Substitutions in a nanobody against a DUF1330 protein

The target is a DUF1330 domain-containing protein from the Terrabacteria group, and the sequence shown may be just one domain of it. Its site combines a short strand, nearby loops and parts of helices, with nonpolar patches among charged side chains.

Target sequence: MRPIQPGAGNRADLADLGDRAPVGFGKRPDSFHSDAVFLKAPLTAAKAMQVVRLRDGVDRAWPGTGVVYFERLSAERTRSKMSAIVGTPEYQRMTIRSWSTTTKLLALLDEG

Starting nanobody: EVQLVESGGGLVQAGGSLRLSCVASGIDLSRYYLAWYRQPPGNERDWVATISRRTTFYADSVKGRFTVSRDNAKNTLYLQMNSLEPEDTATYYCWDPPNNIWGQGTLVTVSS

Numbering runs sequentially along each chain rather than by an antibody scheme. Every structure and outcome here is computed, and none has been confirmed by experiment.

At the start, all three of the binder's CDR loops meet the target, while its framework reaches the helices and the target's L54 and D56.

Round 1 is T55→E + W95→Y + P97→G + P98→Y. The binder's T55 grazes target R20, W95 rests on target L54 and R60, and both prolines lie against W62, with backbone hydrogen bonds from P97 to R60 and P98 to R28. Once these substitutions are made, the predicted interaction is strengthened, and this becomes the running best. E55 forms a salt bridge with target R20 and hydrogen-bonds to T65, Y98 lies against G24 and R28, and both backbone bonds survive. These additions may outweigh Y95's lighter contact and a lost salt bridge from binder R45 to target D56, though no substitution is isolated.

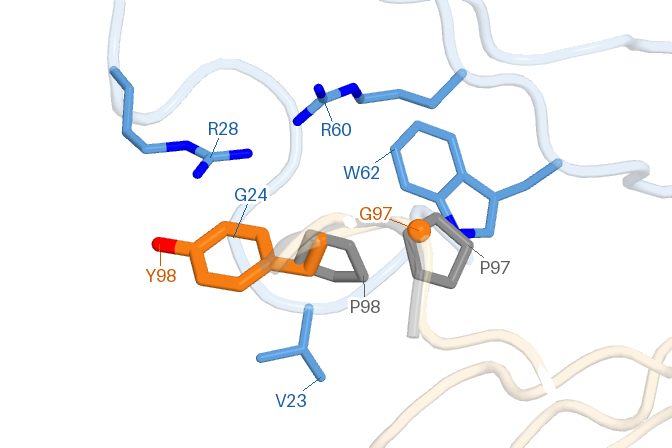
P98→Y and P97→G near target G24, R28, R60 and W62, with old side chains gray, new ones orange and target residues blue. Dashes in these pictures mark polar contacts in a single prediction; a bond that most other predictions lack is treated as absent in the text.

Round 2 is R31→S + Y32→R + R54→S + Y98→W. Binder R31 brushes target V23, Y32 leans on it, R54 sits near the like-charged R20, and Y98 covers G24 and R28. Introduce these and what you get is a steep decline in predicted binding. W98 keeps the tyrosine's contacts, but R32 and S54 find no stable partner. Uncovering the nonpolar V23 is one possible cost.

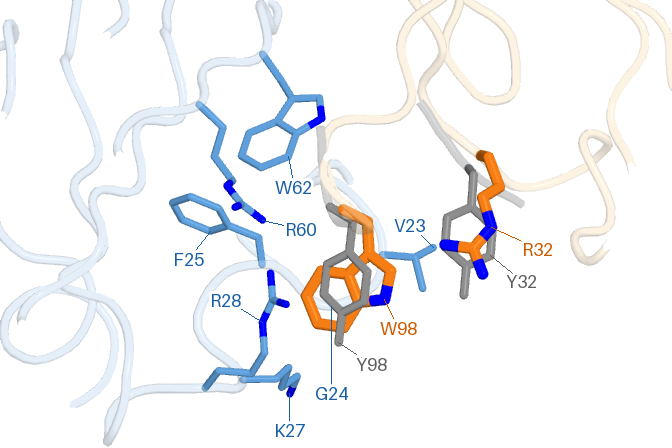
Y98→W and Y32→R near target V23, G24, R28 and R60.

Round 3 is R54→E, reversing the binder's positive charge beside target R20. The variant is compared with the running best, and its predicted binding is judged equivalent, so it is set aside. E54 pairs with R20, and binder D60 with target K47. The contacts do not explain why this brings no gain.

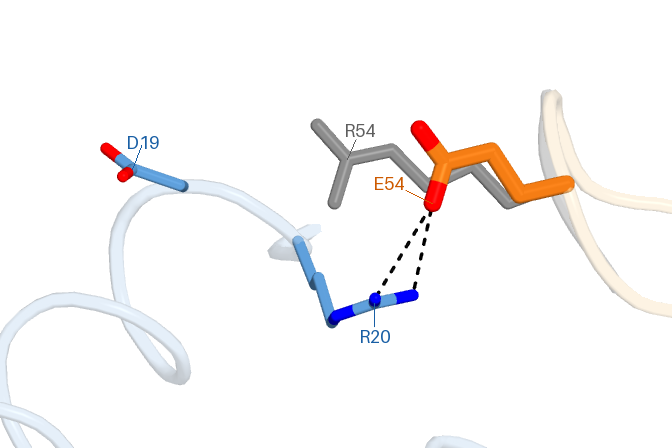
R54→E near target D19 and R20.

Round 4 is Y33→W. The binder's tyrosine lies on target P22 and W62 and hydrogen-bonds to the R20 backbone. If this substitution is applied, binding is expected to go up, so it joins the running best. W33 gives up that bond but adds target A21 to its packing, and binder N100 settles against target R60. Nonpolar contact seems to matter more here than the hydroxyl.

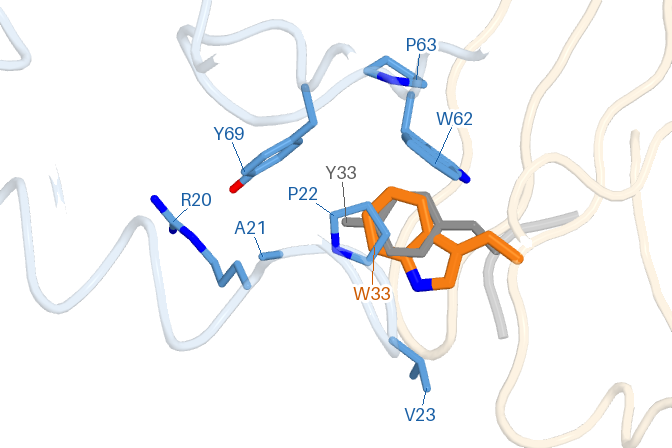
Y33→W near target R20, A21, P22 and W62.

Round 5 is R31→S + Y32→F + W33→I + F57→L. Binder R31 and Y32 meet target V23, W33 covers A21, P22 and W62, and F57 rests on P63 and G64. Once these are made, the modelled interaction is severely undermined. No reliable complex emerges, so there are no contacts to read, but shrinking both W33 and F57 may remove too much packing.

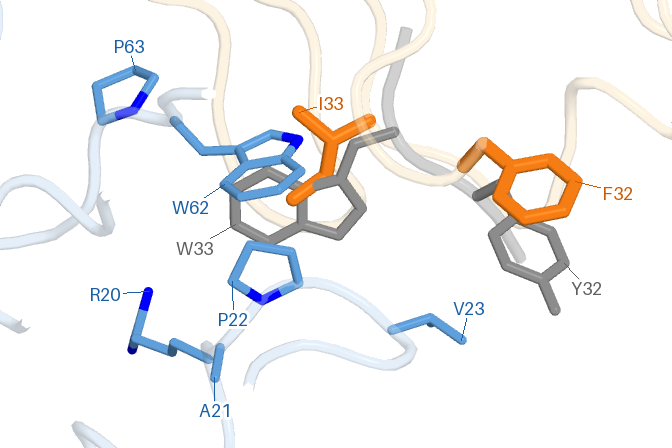
W33→I and Y32→F near target P22, V23 and W62.

Round 6 is R31→V + E55→N + F57→M + G97→D. The binder's R31 skims target V23, E55 hydrogen-bonds to T65, F57 lies on P63 and G64, and G97 bonds to R60 through its backbone. Introduce these and you get a sharp drop in predicted binding. The binder's placement becomes uncertain, and no single cause can be picked out.

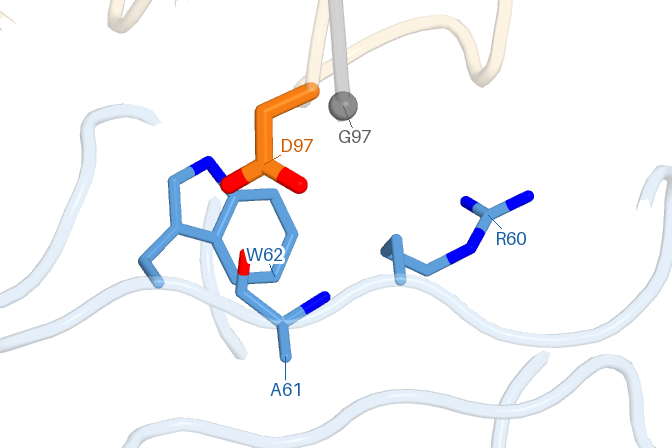
G97→D, laid onto the earlier design's pose, near target R60, A61 and W62.

Round 7 is Y32→Q + W33→L + Y95→D + Y98→R. These aromatic binder residues meet, respectively, target V23, the P22 patch, D59 and R60 (lightly), and G24 and R28. Against the running best, the variant's predicted binding is judged far worse. D95 gains a salt bridge with target R60, but L33 misses A21, R98 only skirts R28 and R60, and framework contacts with target L54 and D56 are lost. The new charge pair apparently cannot repay the lost packing.

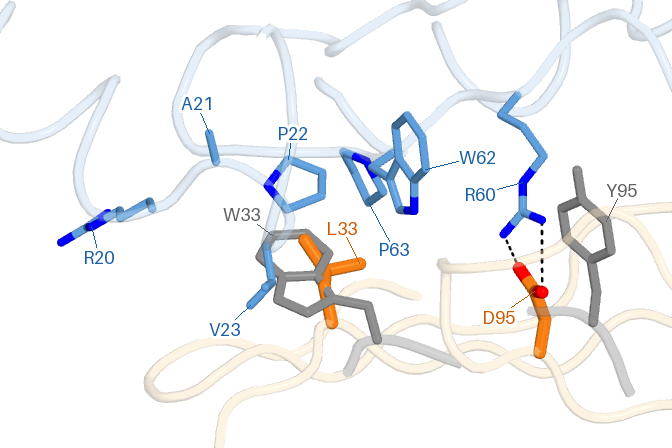
W33→L and Y95→D near target P22, R60 and W62.

Round 8 is F57→Y, at the binder's ring on target P63 and G64. If it is applied, binding is predicted to stay flat, and F57 remains. Tyrosine covers the same residues, and its hydroxyl appears to add nothing.

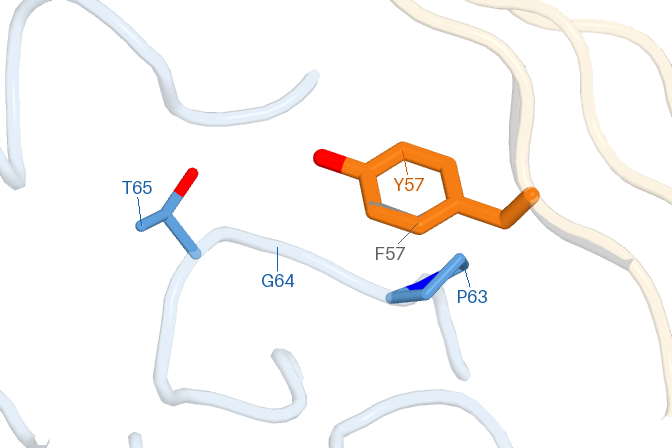
F57→Y near target P63, G64 and T65.

Round 9 is W33→K, where the binder covers target A21, P22 and W62. Once it is made, the computed interaction is badly undermined, leaving no dependable binding pose. This nonpolar patch probably cannot compensate a charged amine for the water it must shed.

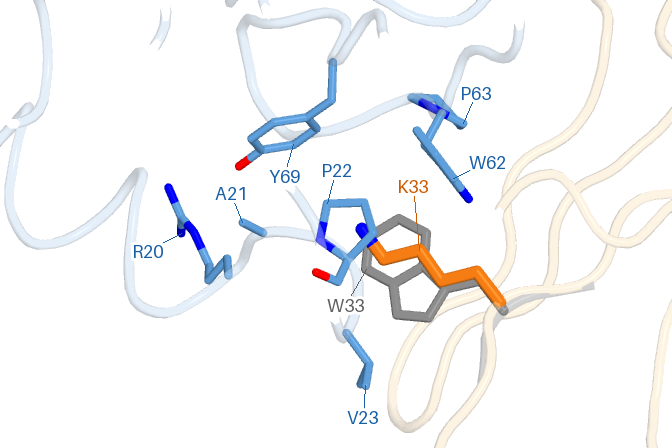
W33→K, laid onto the earlier design's pose, near target A21, P22 and W62.

Round 10 is W33→M + Y58→V + Y95→H + N100→G. Binder W33 lies on the same patch, Y58 grazes target A46, Y95 brushes D59 and R60, and N100 rests on target G57 and R60. Introduce these and what you get is an improvement in predicted binding, so all are carried forward. M33 still packs against P22 and W62, the other new residues touch only lightly, and binder D46 gains a salt bridge with target R53. Smaller side chains may let the framework settle better, but the contacts leave the cause unclear.

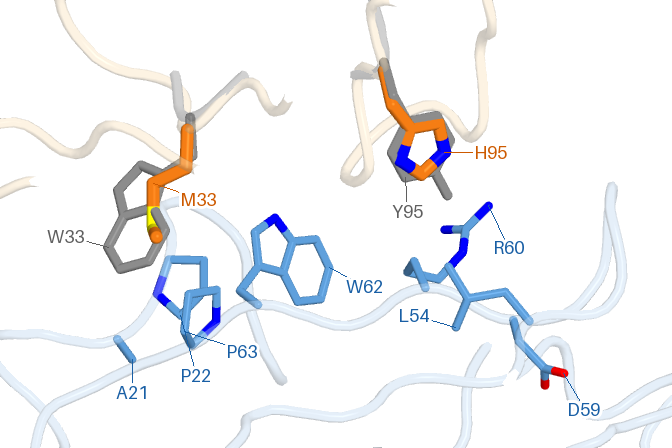
W33→M and Y95→H near target P22, L54, R60 and W62.

Round 11 is V58→Y, restoring the binder's original residue at a glancing contact with target A46. Compared with the running best, predicted binding is judged equivalent, and V58 stays. Tyrosine makes equally little contact, so this position probably did not drive the previous gain.

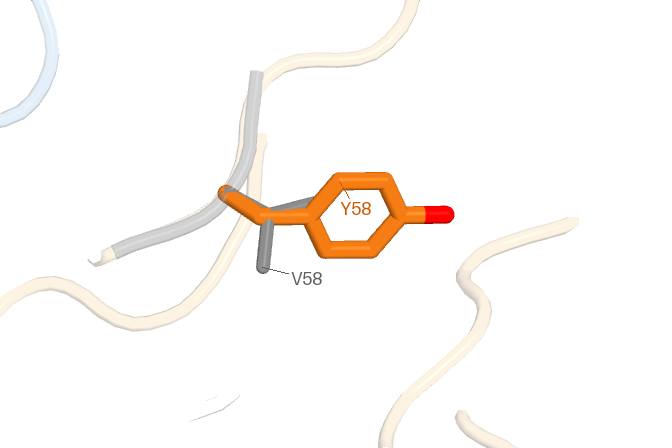
V58→Y, with no target residue close enough to be drawn.

Round 12 is F57→A, again where the binder rests on target P63 and G64. If it is applied, predicted binding goes far down. No trustworthy complex forms, suggesting that a methyl group cannot replace the ring as an anchor.

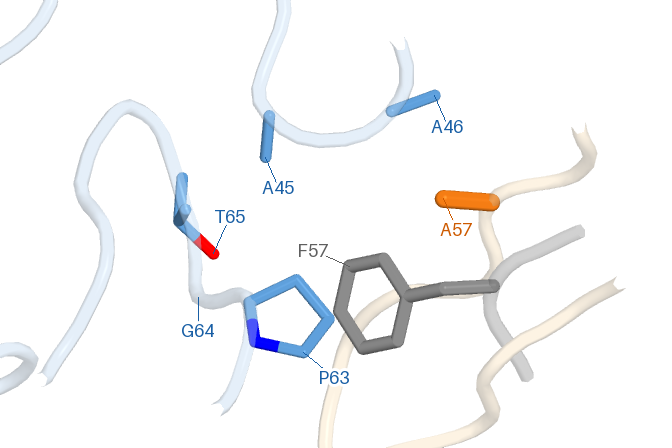
F57→A near target A45, P63 and G64.

Round 13 is F57→K, at the same contact with target P63 and G64. Once it is made, the predicted interaction is greatly undermined. Lysine still reaches both residues, so reach alone seems insufficient. A flat, uncharged ring probably fits the proline and glycine better than a flexible, charged chain.

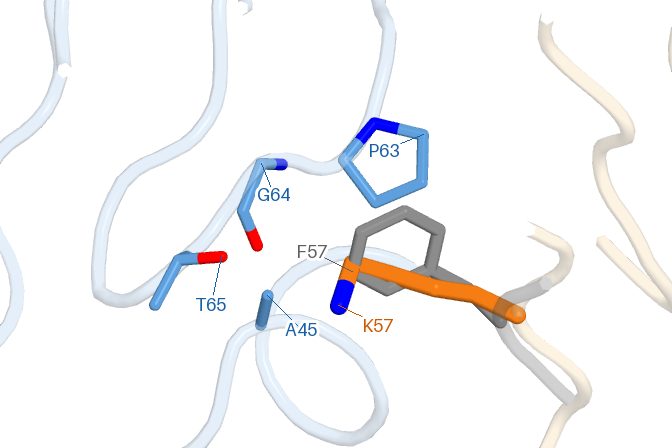
F57→K near target P63, G64 and T65.

Round 14 is Y32→F, at the binder's contact with target V23. Introduce it and you get no real shift in predicted binding, so Y32 is kept. Phenylalanine leans on V23 too, which suggests the hydroxyl is dispensable.

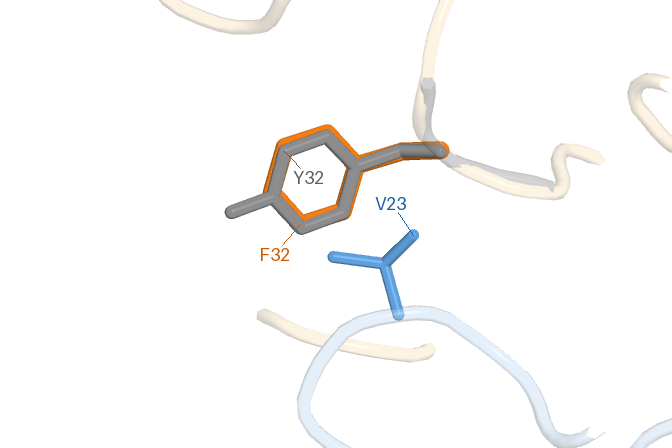
Y32→F beside target V23.

Round 15 is M33→Y + E55→T + H95→W + Y98→P, all returns to starting residues. Binder M33 covers target P22 and W62, E55 pairs with R20, H95 grazes target L54, and Y98 lies on G24 and R28. Against the running best, predicted binding is judged much worse. Y33 regains its bond to the R20 backbone and W95 meets R60 and W62, but T55 loses the salt bridge and P98 packs against V23 instead. Those last changes plausibly contribute, though neither is tested alone.

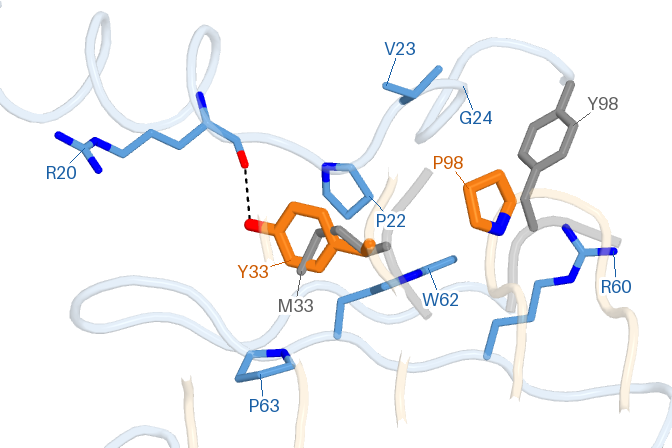
Y98→P and M33→Y near target R20, P22, V23 and W62.

Round 16 is T50→I + R54→N + E55→D + Y98→E. Binder T50 rests on target P63, R54 and E55 sit by R20, and Y98 covers G24 and R28. If these are applied, binding is expected to fall steeply. The model cannot place the binder with confidence. Shortening the acid at 55 or removing the ring at 98 could be responsible.

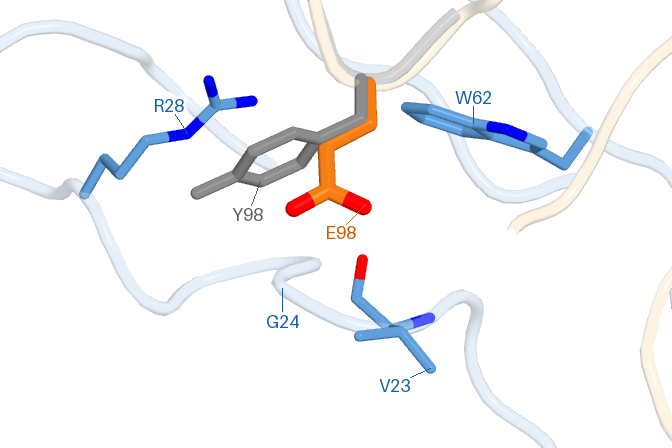
Y98→E, laid onto the earlier design's pose, near target V23, G24 and R28.

Round 17 is R31→F + Y32→M + Y98→N + N99→G. Binder R31 and Y32 meet target V23, Y98 lies on G24 and R28, and N99 brushes R60. Once these are made, the predicted interaction is undermined. The contacts at 31, 32 and 99 persist, and N98 keeps the backbone bonds to target R28 and R60 while adding a hydrogen bond to R28. It no longer packs on G24 and R28, however, which may account for the decline.

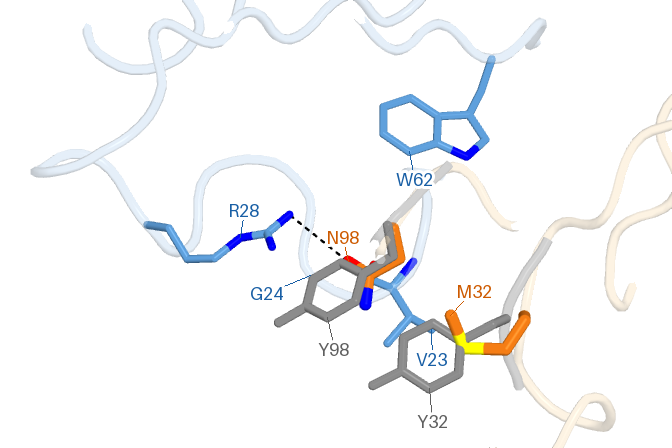
Y98→N and Y32→M near target V23, G24 and R28.

The best design overall comes from round 10 and carries Y33→M + T55→E + Y58→V + W95→H + P97→G + P98→Y + N100→G. Its modelled interface is confident, and it is predicted to bind far better than the start.

Final nanobody: EVQLVESGGGLVQAGGSLRLSCVASGIDLSRYMLAWYRQPPGNERDWVATISRRETFVADSVKGRFTVSRDNAKNTLYLQMNSLEPEDTATYYCHDGYNGIWGQGTLVTVSS

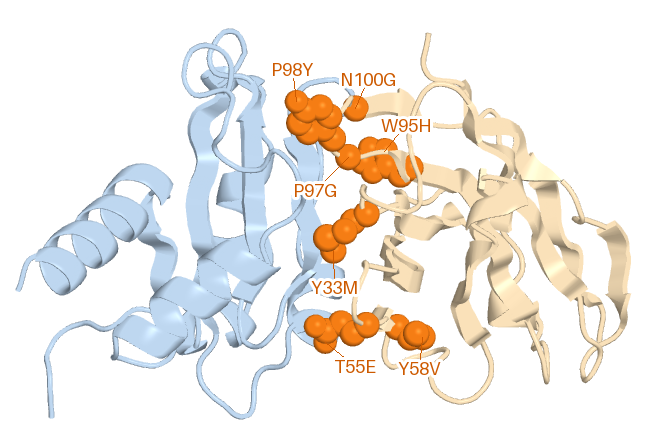
The final complex, with the target pale blue, the binder pale orange and side chains that differ from the start as orange spheres.

For this target, the predictions favor an aromatic ring at binder position 57 over target P63 and G64, and tryptophan or methionine at 33 against P22 and W62. Tyrosine or phenylalanine at 32 suits V23. With less certainty, since these change only in groups, they favor glutamate at 55 facing target R20 and tyrosine at 98 on G24 and R28, with the backbone at 97 and 98 bonding to R60 and R28. In the framework, binder Y37 and W47 supply packing, while E44, R45 and D46 pair with opposite charges on the target. Positions 54 and 58 tolerate the single swaps tried. The predictions argue against lysine at 33 or 57, alanine at 57, and giving up packing for extra polar contacts.